The target was a DUF1905 domain-containing protein from Actinomycetes.

Target sequence: MLIKFAAELWVWDARKSETWTFVTLPEDASEEIHELSEGLRRGFGSLRVRATIGTSKWTTSIFPGNGGKAYALPVKRAIRTAQSLDVGDVATVTVELIDI

Starting binder: SIEATLEELSELVGKIVRFARSVGENKTADDLIKVMAVLLANEGEHFEAILAVFKDNFKKLLKYKDKKVEKKIKKFLKAMKKLRKEYEEAAAND

Structure prediction before any mutation:
């Protein structure tokens, strides 16, 4: 399953000095992922994905938000630096589910 | 291995999150999910900051005096120590 979408980068400032950054998947895609992945999710609800932003491709996990209606994808600093992305920017993201 | 240890951590945090929700600590549950996602995404980077966030959130659950969740938290922290060593070993084999 492959999803392409545009999303704004947002930060979770867990300790005020941390700028851990995410994008949120569209609600319709999040709901479809949640229904199709029942029984495949890791212990806290995560799913392995291959992510693409521009020229950057990497493997990571998405995790459910809002009861599975708002999956989120972490966008680590190395990717943000490579793609010149800051918090508040809109990125075009491709996510492909890779778990069996 | 790193993958096996991450899977153990994922299972333990899932159980701790279910406890947090059962006692109405929904913000703590959400924050534990987020920091676990950060751990999975960062391949050993920011390890000590990540560990500190886990500990901050676990402290909020200790007030309930639940022996089962305390045991899971202890197992989680032990597995984090194992994960630290595994990342250090991986870096040394560079």
């Amino acid at each position: 399953m492959l999803i392409k979408f545009a999303a704004e980068l947002w930060v979770w400032d867990a300790r005020k000095s941390e700028t851990w950054t995410f994008v949120t998947l569209p609600e319709d895609a999040s709901e479809e992922i949640h229904e199709l992945s029942e029984g495949l999710r890791r212990g806290f609800g995560s799913l392995r994905v291959r992510a693409t932003i521009g020229t950057s491709k990497w493997t990571t996990s998405i995790f459910p938000g809002n009861g599975g209606k708002a999956y989120a994808l972490p966008v680590k600093r190395a990717i943000r630096t490579a793609q010149s992305l800051d918090v508040g920017d809109v990125a075009t993201v491709t996510v492909e589910l890779i778990d069996i | 291995s790193i993958e096996a240890t991450l899977e153990e951590l994922s299972e333990l945090v899932g159980k701790i999150v279910r406890f947090a929700r059962s006692v109405g600590e929904n913000k703590t549950a959400d924050d534990l999910i987020k920091v676990m996602a950060v751990l999975l995404a960062n391949e050993g980077e920011h390890f000590e900051a990540i560990l500190a966030v886990f500990k901050d959130n676990f402290k909020k659950l200790l007030k309930y005096k639940d022996k089962k969740v305390e045991k899971k938290i202890k197992k989680f922290l032990k597995a984090m120590k194992k994960l630290r060593k595994e990342y250090e070993e991986a870096a040394a084999n560079d």

Every structure and every effect on binding described here came from a computational prediction, and none was measured.

Round 1 applied E7D and K34L to the starting binder, the first baseline. E7 on helix 1 formed a salt bridge with target R42, and K34 on helix 2 lay against target W10, W12 and F63. The pair was predicted to diminish binding and was dropped. D7 kept the bridge, while L34 exchanged target F63 for F22. Lysine's longer chain may have spanned this aromatic patch better, though either mutation could have been responsible.

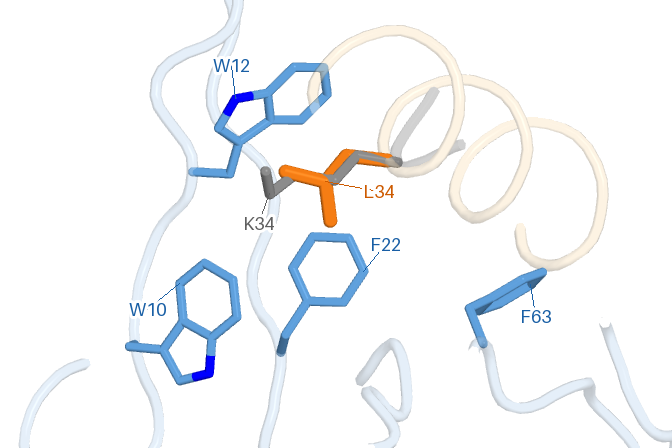
K34L beside target W10, W12, F22 and F63, with the old side chain gray, the new one orange and target residues blue. In every panel, a dashed line is a polar contact in that particular model; only those that persist from model to model count as bonds in the text.

Round 2 tried L40M and D56S. L40 on helix 2 touched target F44, and D56 on helix 3 paired with target R15. The variant was level by the score, so the baseline stayed. M40 added target F63, while S56 and binder A52 both lost target R15. Either that salt bridge mattered little or the changes offset each other.

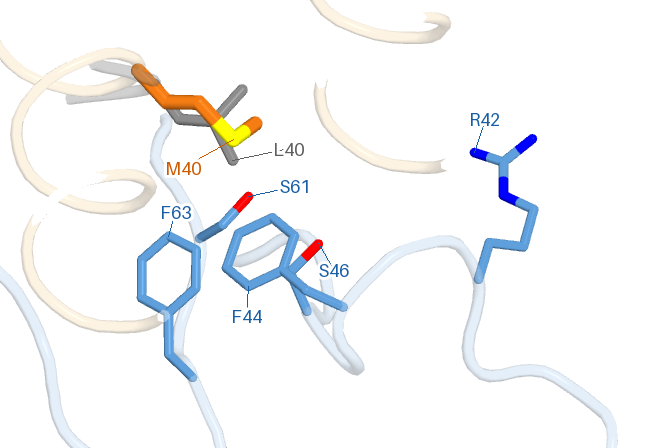
L40M near target F44, S61 and F63.

Round 3 combined V35F, at a valine resting on target W12, with A49R, at an alanine against target E18. Affinity was expected to be greatly reduced, and neither was kept. The binder could not be placed reliably, leaving no contacts to interpret. Crowding by the larger side chains was one possibility.

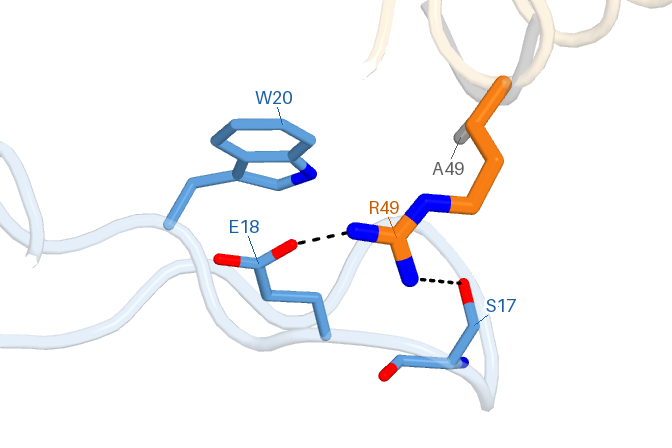
A49R near target S17, E18 and W20.

Round 4 introduced D31N and H46E. D31 lay against target W12, and H46, in a binder loop, grazed target W20 and R77. Together they were predicted to boost binding and became the baseline. N31 stayed on W12, while E46 made a hydrogen bond to W20 and a salt bridge with R77. A carboxylate suits both an indole NH and an arginine, a plausible source of the gain, although H46E was not tested alone.

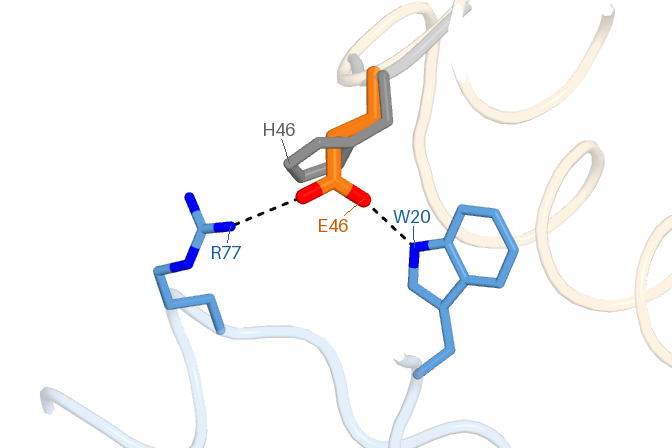
H46E with target W20 and R77.

In round 5, K34M and A37M altered helix 2. K34 contacted target W10, W12, F22 and F63, and A37 also sat on F63. The result was inferior by the score and was set aside. M37 reached target F44, I62 and F63, but M34 lost F63 and binder V53 lost target W12. Extra bulk at position 37 may have displaced neighboring contacts.

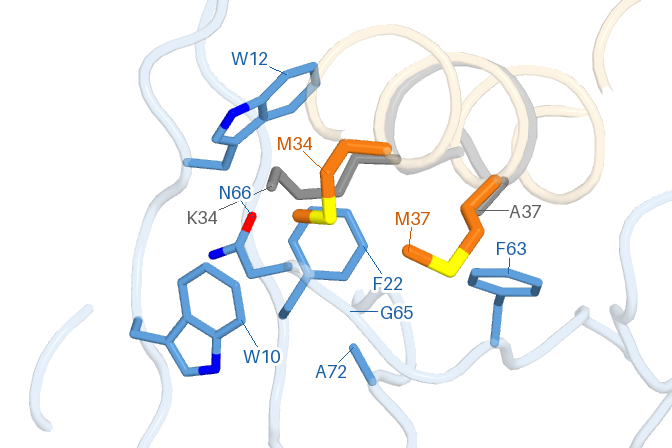
K34M and A37M among target W10, W12, F22 and F63.

Round 6 paired E11M with A37R. E11 only brushed target G43, while A37 rested on target F63. This was expected to reduce affinity sharply, and the baseline stood. M11 settled against G43, and R37 reached target F22, A72 and P74, hydrogen-bonding to the backbone of F63 and A70. Binder E45 gained a salt bridge with target K76, but binder K34 and L40 lost target F22 and F44, respectively. Fitting a large, charged residue into a hydrophobic patch perhaps cost more than the new bonds returned.

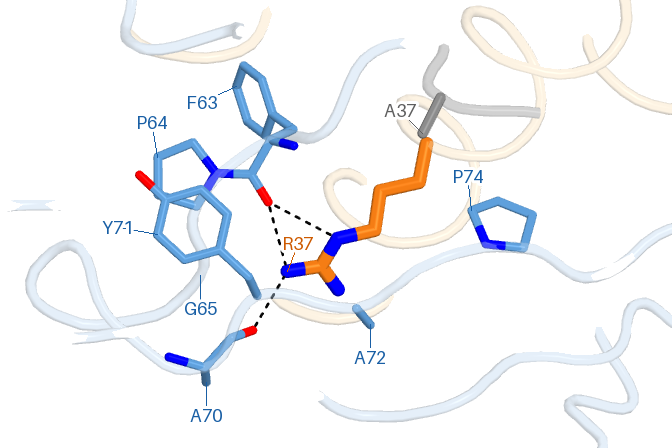
A37R near target F63, A70, A72 and P74.

Round 7 tested L6H, at a leucine skimming target R42, and I33L, at an isoleucine touching target F44 and F63. Predicted binding diminished, and both were discarded. H6 had no stable target contact, and L33 retained only F44. Isoleucine's branching may have been better shaped to meet both rings.

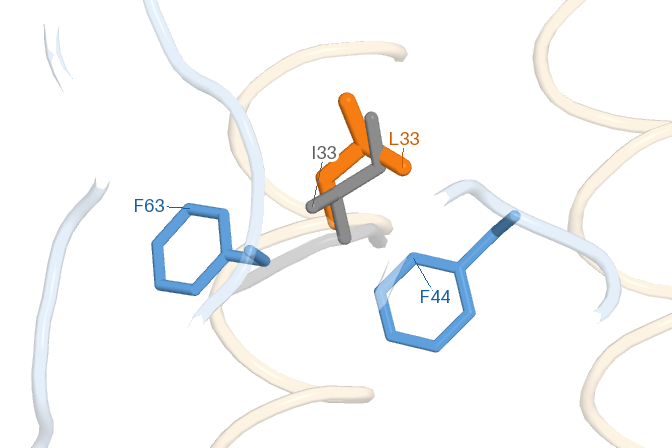
I33L beside target F44 and F63.

Round 8 made E11L and A37Y, replacing the light contact with target G43 and the methyl group on target F63. The variant was far inferior by the score and was not kept. L11 found no lasting partner. Y37 met target F44 and F63 and hydrogen-bonded to the P64 backbone, but binder K34 lost target F22, and the salt bridges from binder E43 and E46 to target K76 and R77 disappeared. The large ring probably disturbed the seating of helix 2.

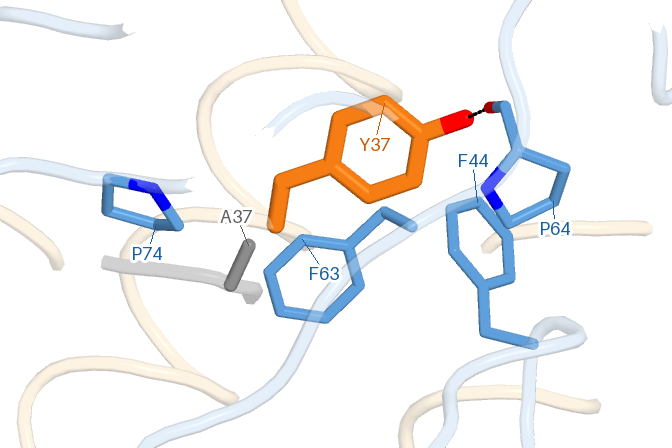
A37Y with target F44, F63, P64 and P74.

Round 9 swapped neighbors through V35M and M36V, which had touched target W12 and F44, respectively. The swap was predicted to diminish binding greatly and was abandoned. Both contacts survived, and M35 added target W20. However, binder S10 and L40 came off F44 and binder V53 off W12, suggesting that the redistributed bulk upset the wider fit.

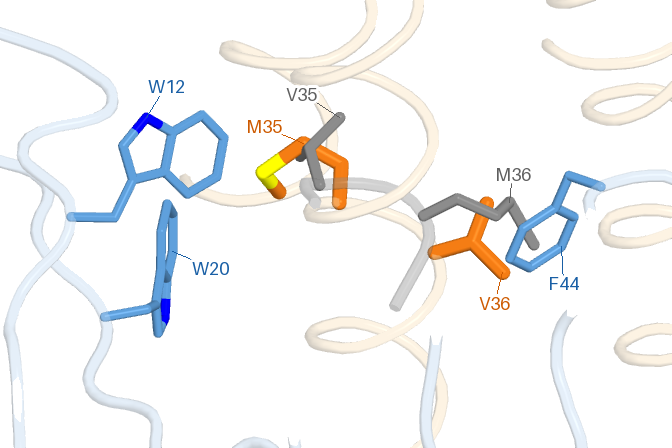
V35M and M36V near target W12, W20 and F44.

Round 10 brought A37G and N42Q. A37 sat on target F63, and N42 grazed target W20 and K76. The pair was expected to enhance affinity and was carried forward. G37 only skimmed target F44, F63 and P74, and Q42 kept the same faint contacts. Binder K34 lost target F22, while binder E46 left target R77 and approached the like-charged target E18. These contacts did not explain the gain, though glycine may have eased a tight spot, consistent with the setbacks involving larger residues there.

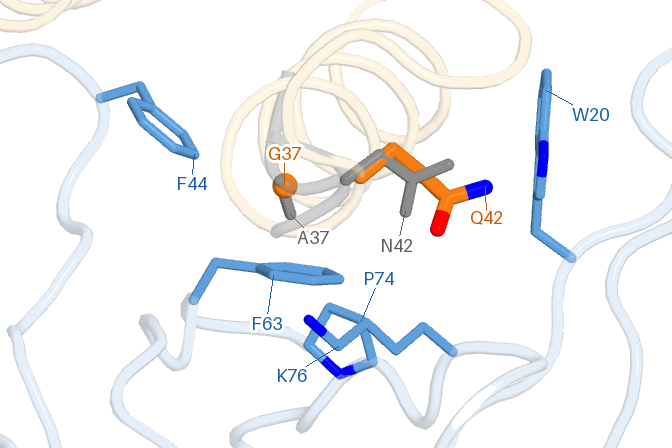
A37G and N42Q with target W20, F44, F63, P74 and K76.

Round 11 tried I16L on helix 1 and K72L on helix 4, where neither residue steadily touched the target. Predicted binding was essentially unchanged, and the baseline was retained. Both leucines also lacked target contacts, which probably accounted for the indifference.

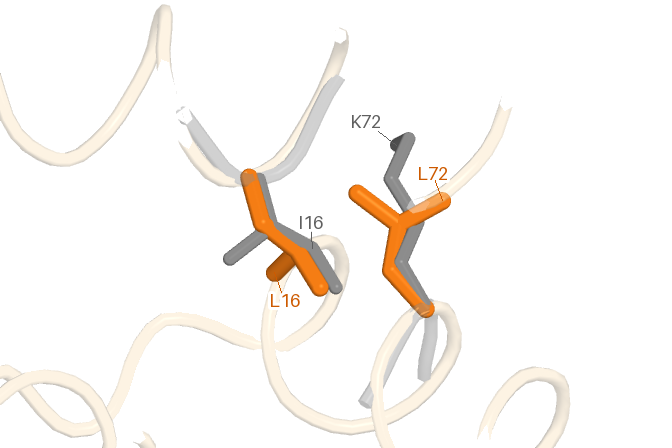
I16L and K72L, with no target residue near enough to draw.

Round 12 applied I33V and V53I. I33 met target F44 and F63, and V53 on helix 3 nestled among target W12, A14, R15 and W20. Inferior by the score, the variant was dropped. V33 kept both partners, but I53 lost W12 and binder A52 lost R15, although binder E46 moved clear of target E18. The added carbon at position 53 may have nudged helix 3 outward.

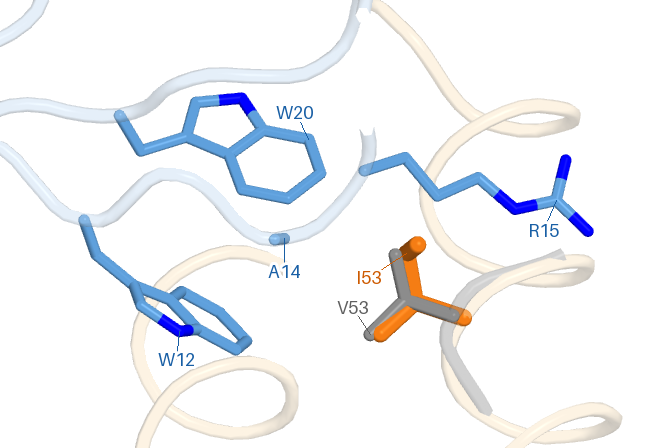
V53I among target W12, A14, R15 and W20.

Round 13 combined L40M and Q42N. L40 now touched target F44 and S61, and Q42 brushed target W20 and K76. The mutations were expected to reduce affinity and were not adopted. M40 lost S61, while N42 kept the faint contacts. L40M had been part of a neutral pair in round 2, which cast some suspicion on Q42N without isolating it.

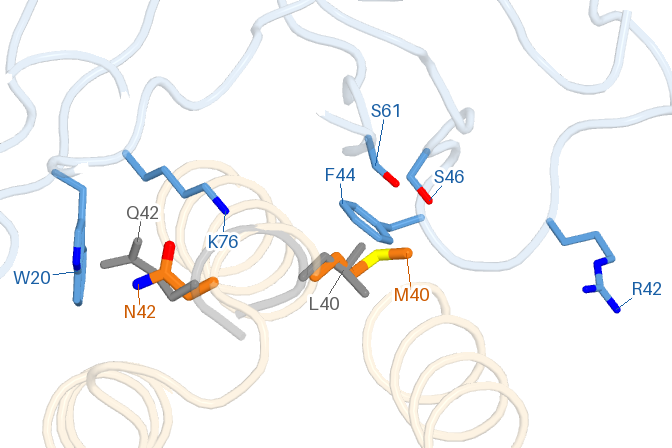
L40M and Q42N near target W20, F44, S61 and K76.

Round 14 joined I16L with L39N on helix 2, two sites without stable target contacts. This design was superior by the score and became the baseline. Neither new residue engaged the target, so any benefit was presumably indirect, perhaps through the binder's own helix packing. The neutral round 11 hinted at L39N, but I16L had had a different partner there.

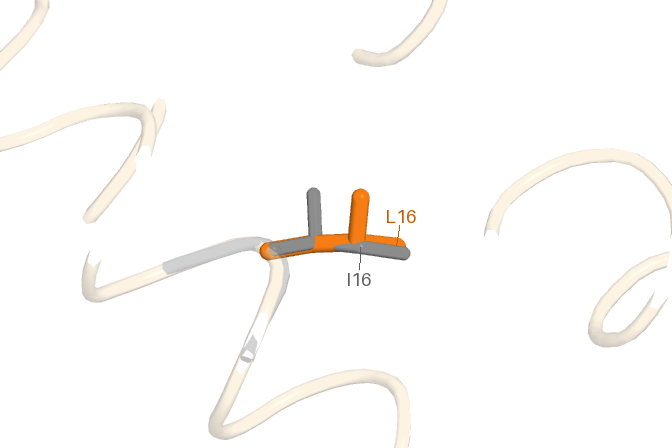
I16L, with no target residue in drawing range.

Round 15 tested E7M and N31A. E7 held the salt bridge with target R42, and N31 lay on target W12. Binding was predicted to diminish steeply, so the baseline remained. No dependable placement of the binder emerged. Methionine cannot form that bridge and alanine offers the tryptophan less surface, so either loss might have unsettled the complex.

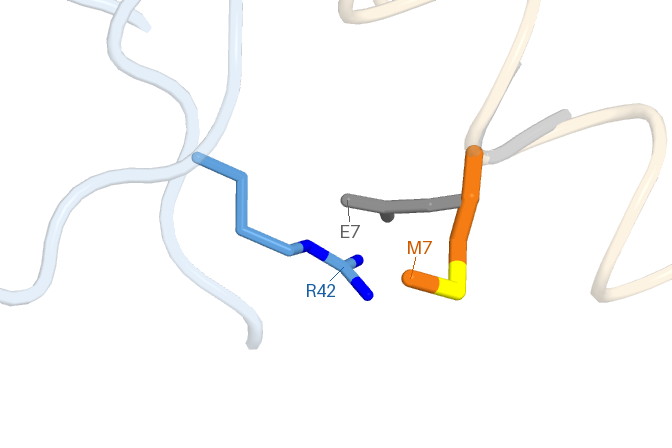
E7M near target R42, with the variant laid onto the earlier design's pose.

Round 16 made the reversions G37A and Q42N. G37 lightly touched target F44, F63 and P74, as Q42 did target W20 and K76. Expected affinity was reduced, and G37 and Q42 stayed. A37 regained F63 and N42 grazed only W20. Binder D30 and K34 picked up target N66 and F22, but binder S10 lost its backbone hydrogen bond with target F44. Even a methyl group at position 37 may have hindered that close approach.

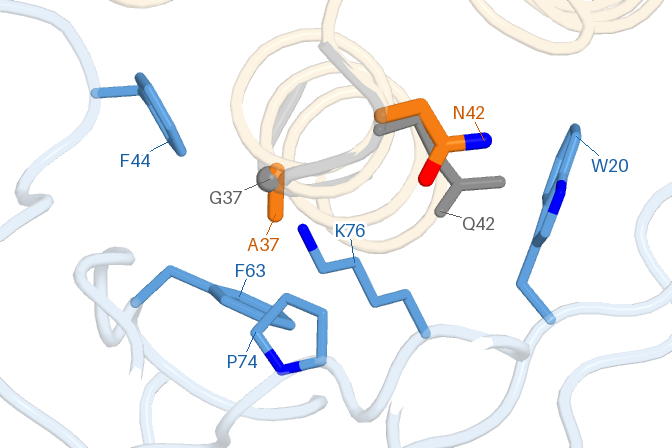
G37A and Q42N beside target W20, F44, F63, P74 and K76.

Round 17 enlarged two residues through V13I and A52L, which had rested on target F44 and R15, respectively. The score was about even, and the baseline was kept. Both contacts persisted, while binder S10 lost its backbone bond to F44. The added hydrophobic surface may have compensated.

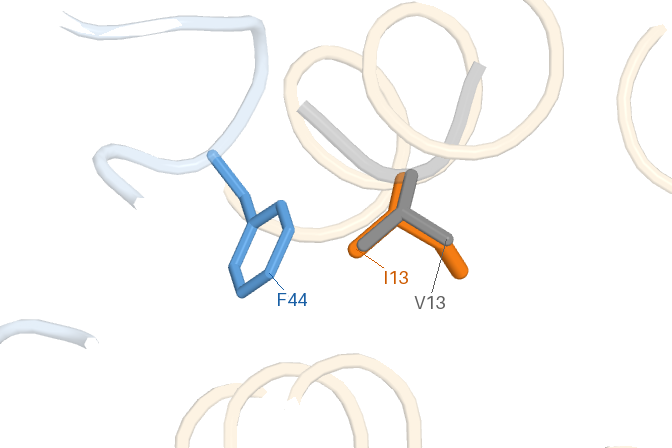
V13I next to target F44.

The best design was that of round 14, carrying D31N, H46E, A37G, N42Q, I16L and L39N. It was far superior to the start by the score, with a confidently predicted interface.

Final binder: SIEATLEELSELVGKLVRFARSVGENKTADNLIKVMGVNLAQEGEEFEAILAVFKDNFKKLLKYKDKKVEKKIKKFLKAMKKLRKEYEEAAAND

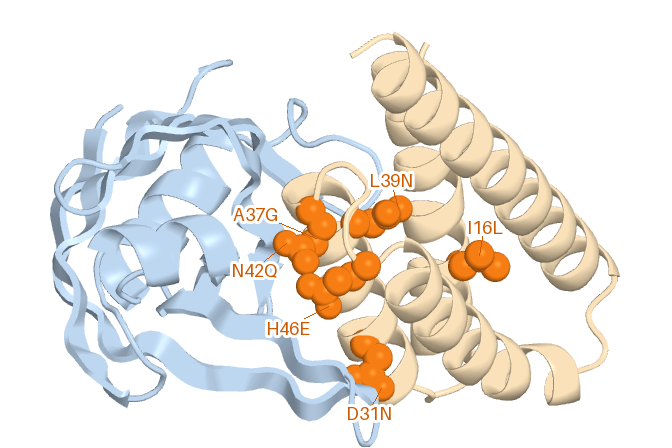
The final complex, with the target pale blue, the binder pale orange and side chains that differ from the start as orange spheres.

Overall, the predictions favored closely fitted, mostly aliphatic side chains over the target's aromatic residues. Binder V13, I33, M36 and L40 covered target F44, with binder S10 bonding to its backbone. Binder K34 stretched across target W10, W12 and F63, while binder V35, V38, I50 and V53 covered the region of target W12 and W20. Acidic residues supplied polar contacts: binder E7 to target R42, E46 to target W20 and, perhaps dispensably, D56 to target R15. Glycine at 37 with glutamine at 42 was preferred, as was the noncontacting pair L16 and N39.

With the caution that mutations always came in pairs, the predictions disfavored bulk at binder positions 35, 37, 49 and 53, replacement of I33 or K34, and loss of the acid at 7 along with N31. New contacts were no guarantee of better predicted binding, especially when established packing was lost elsewhere.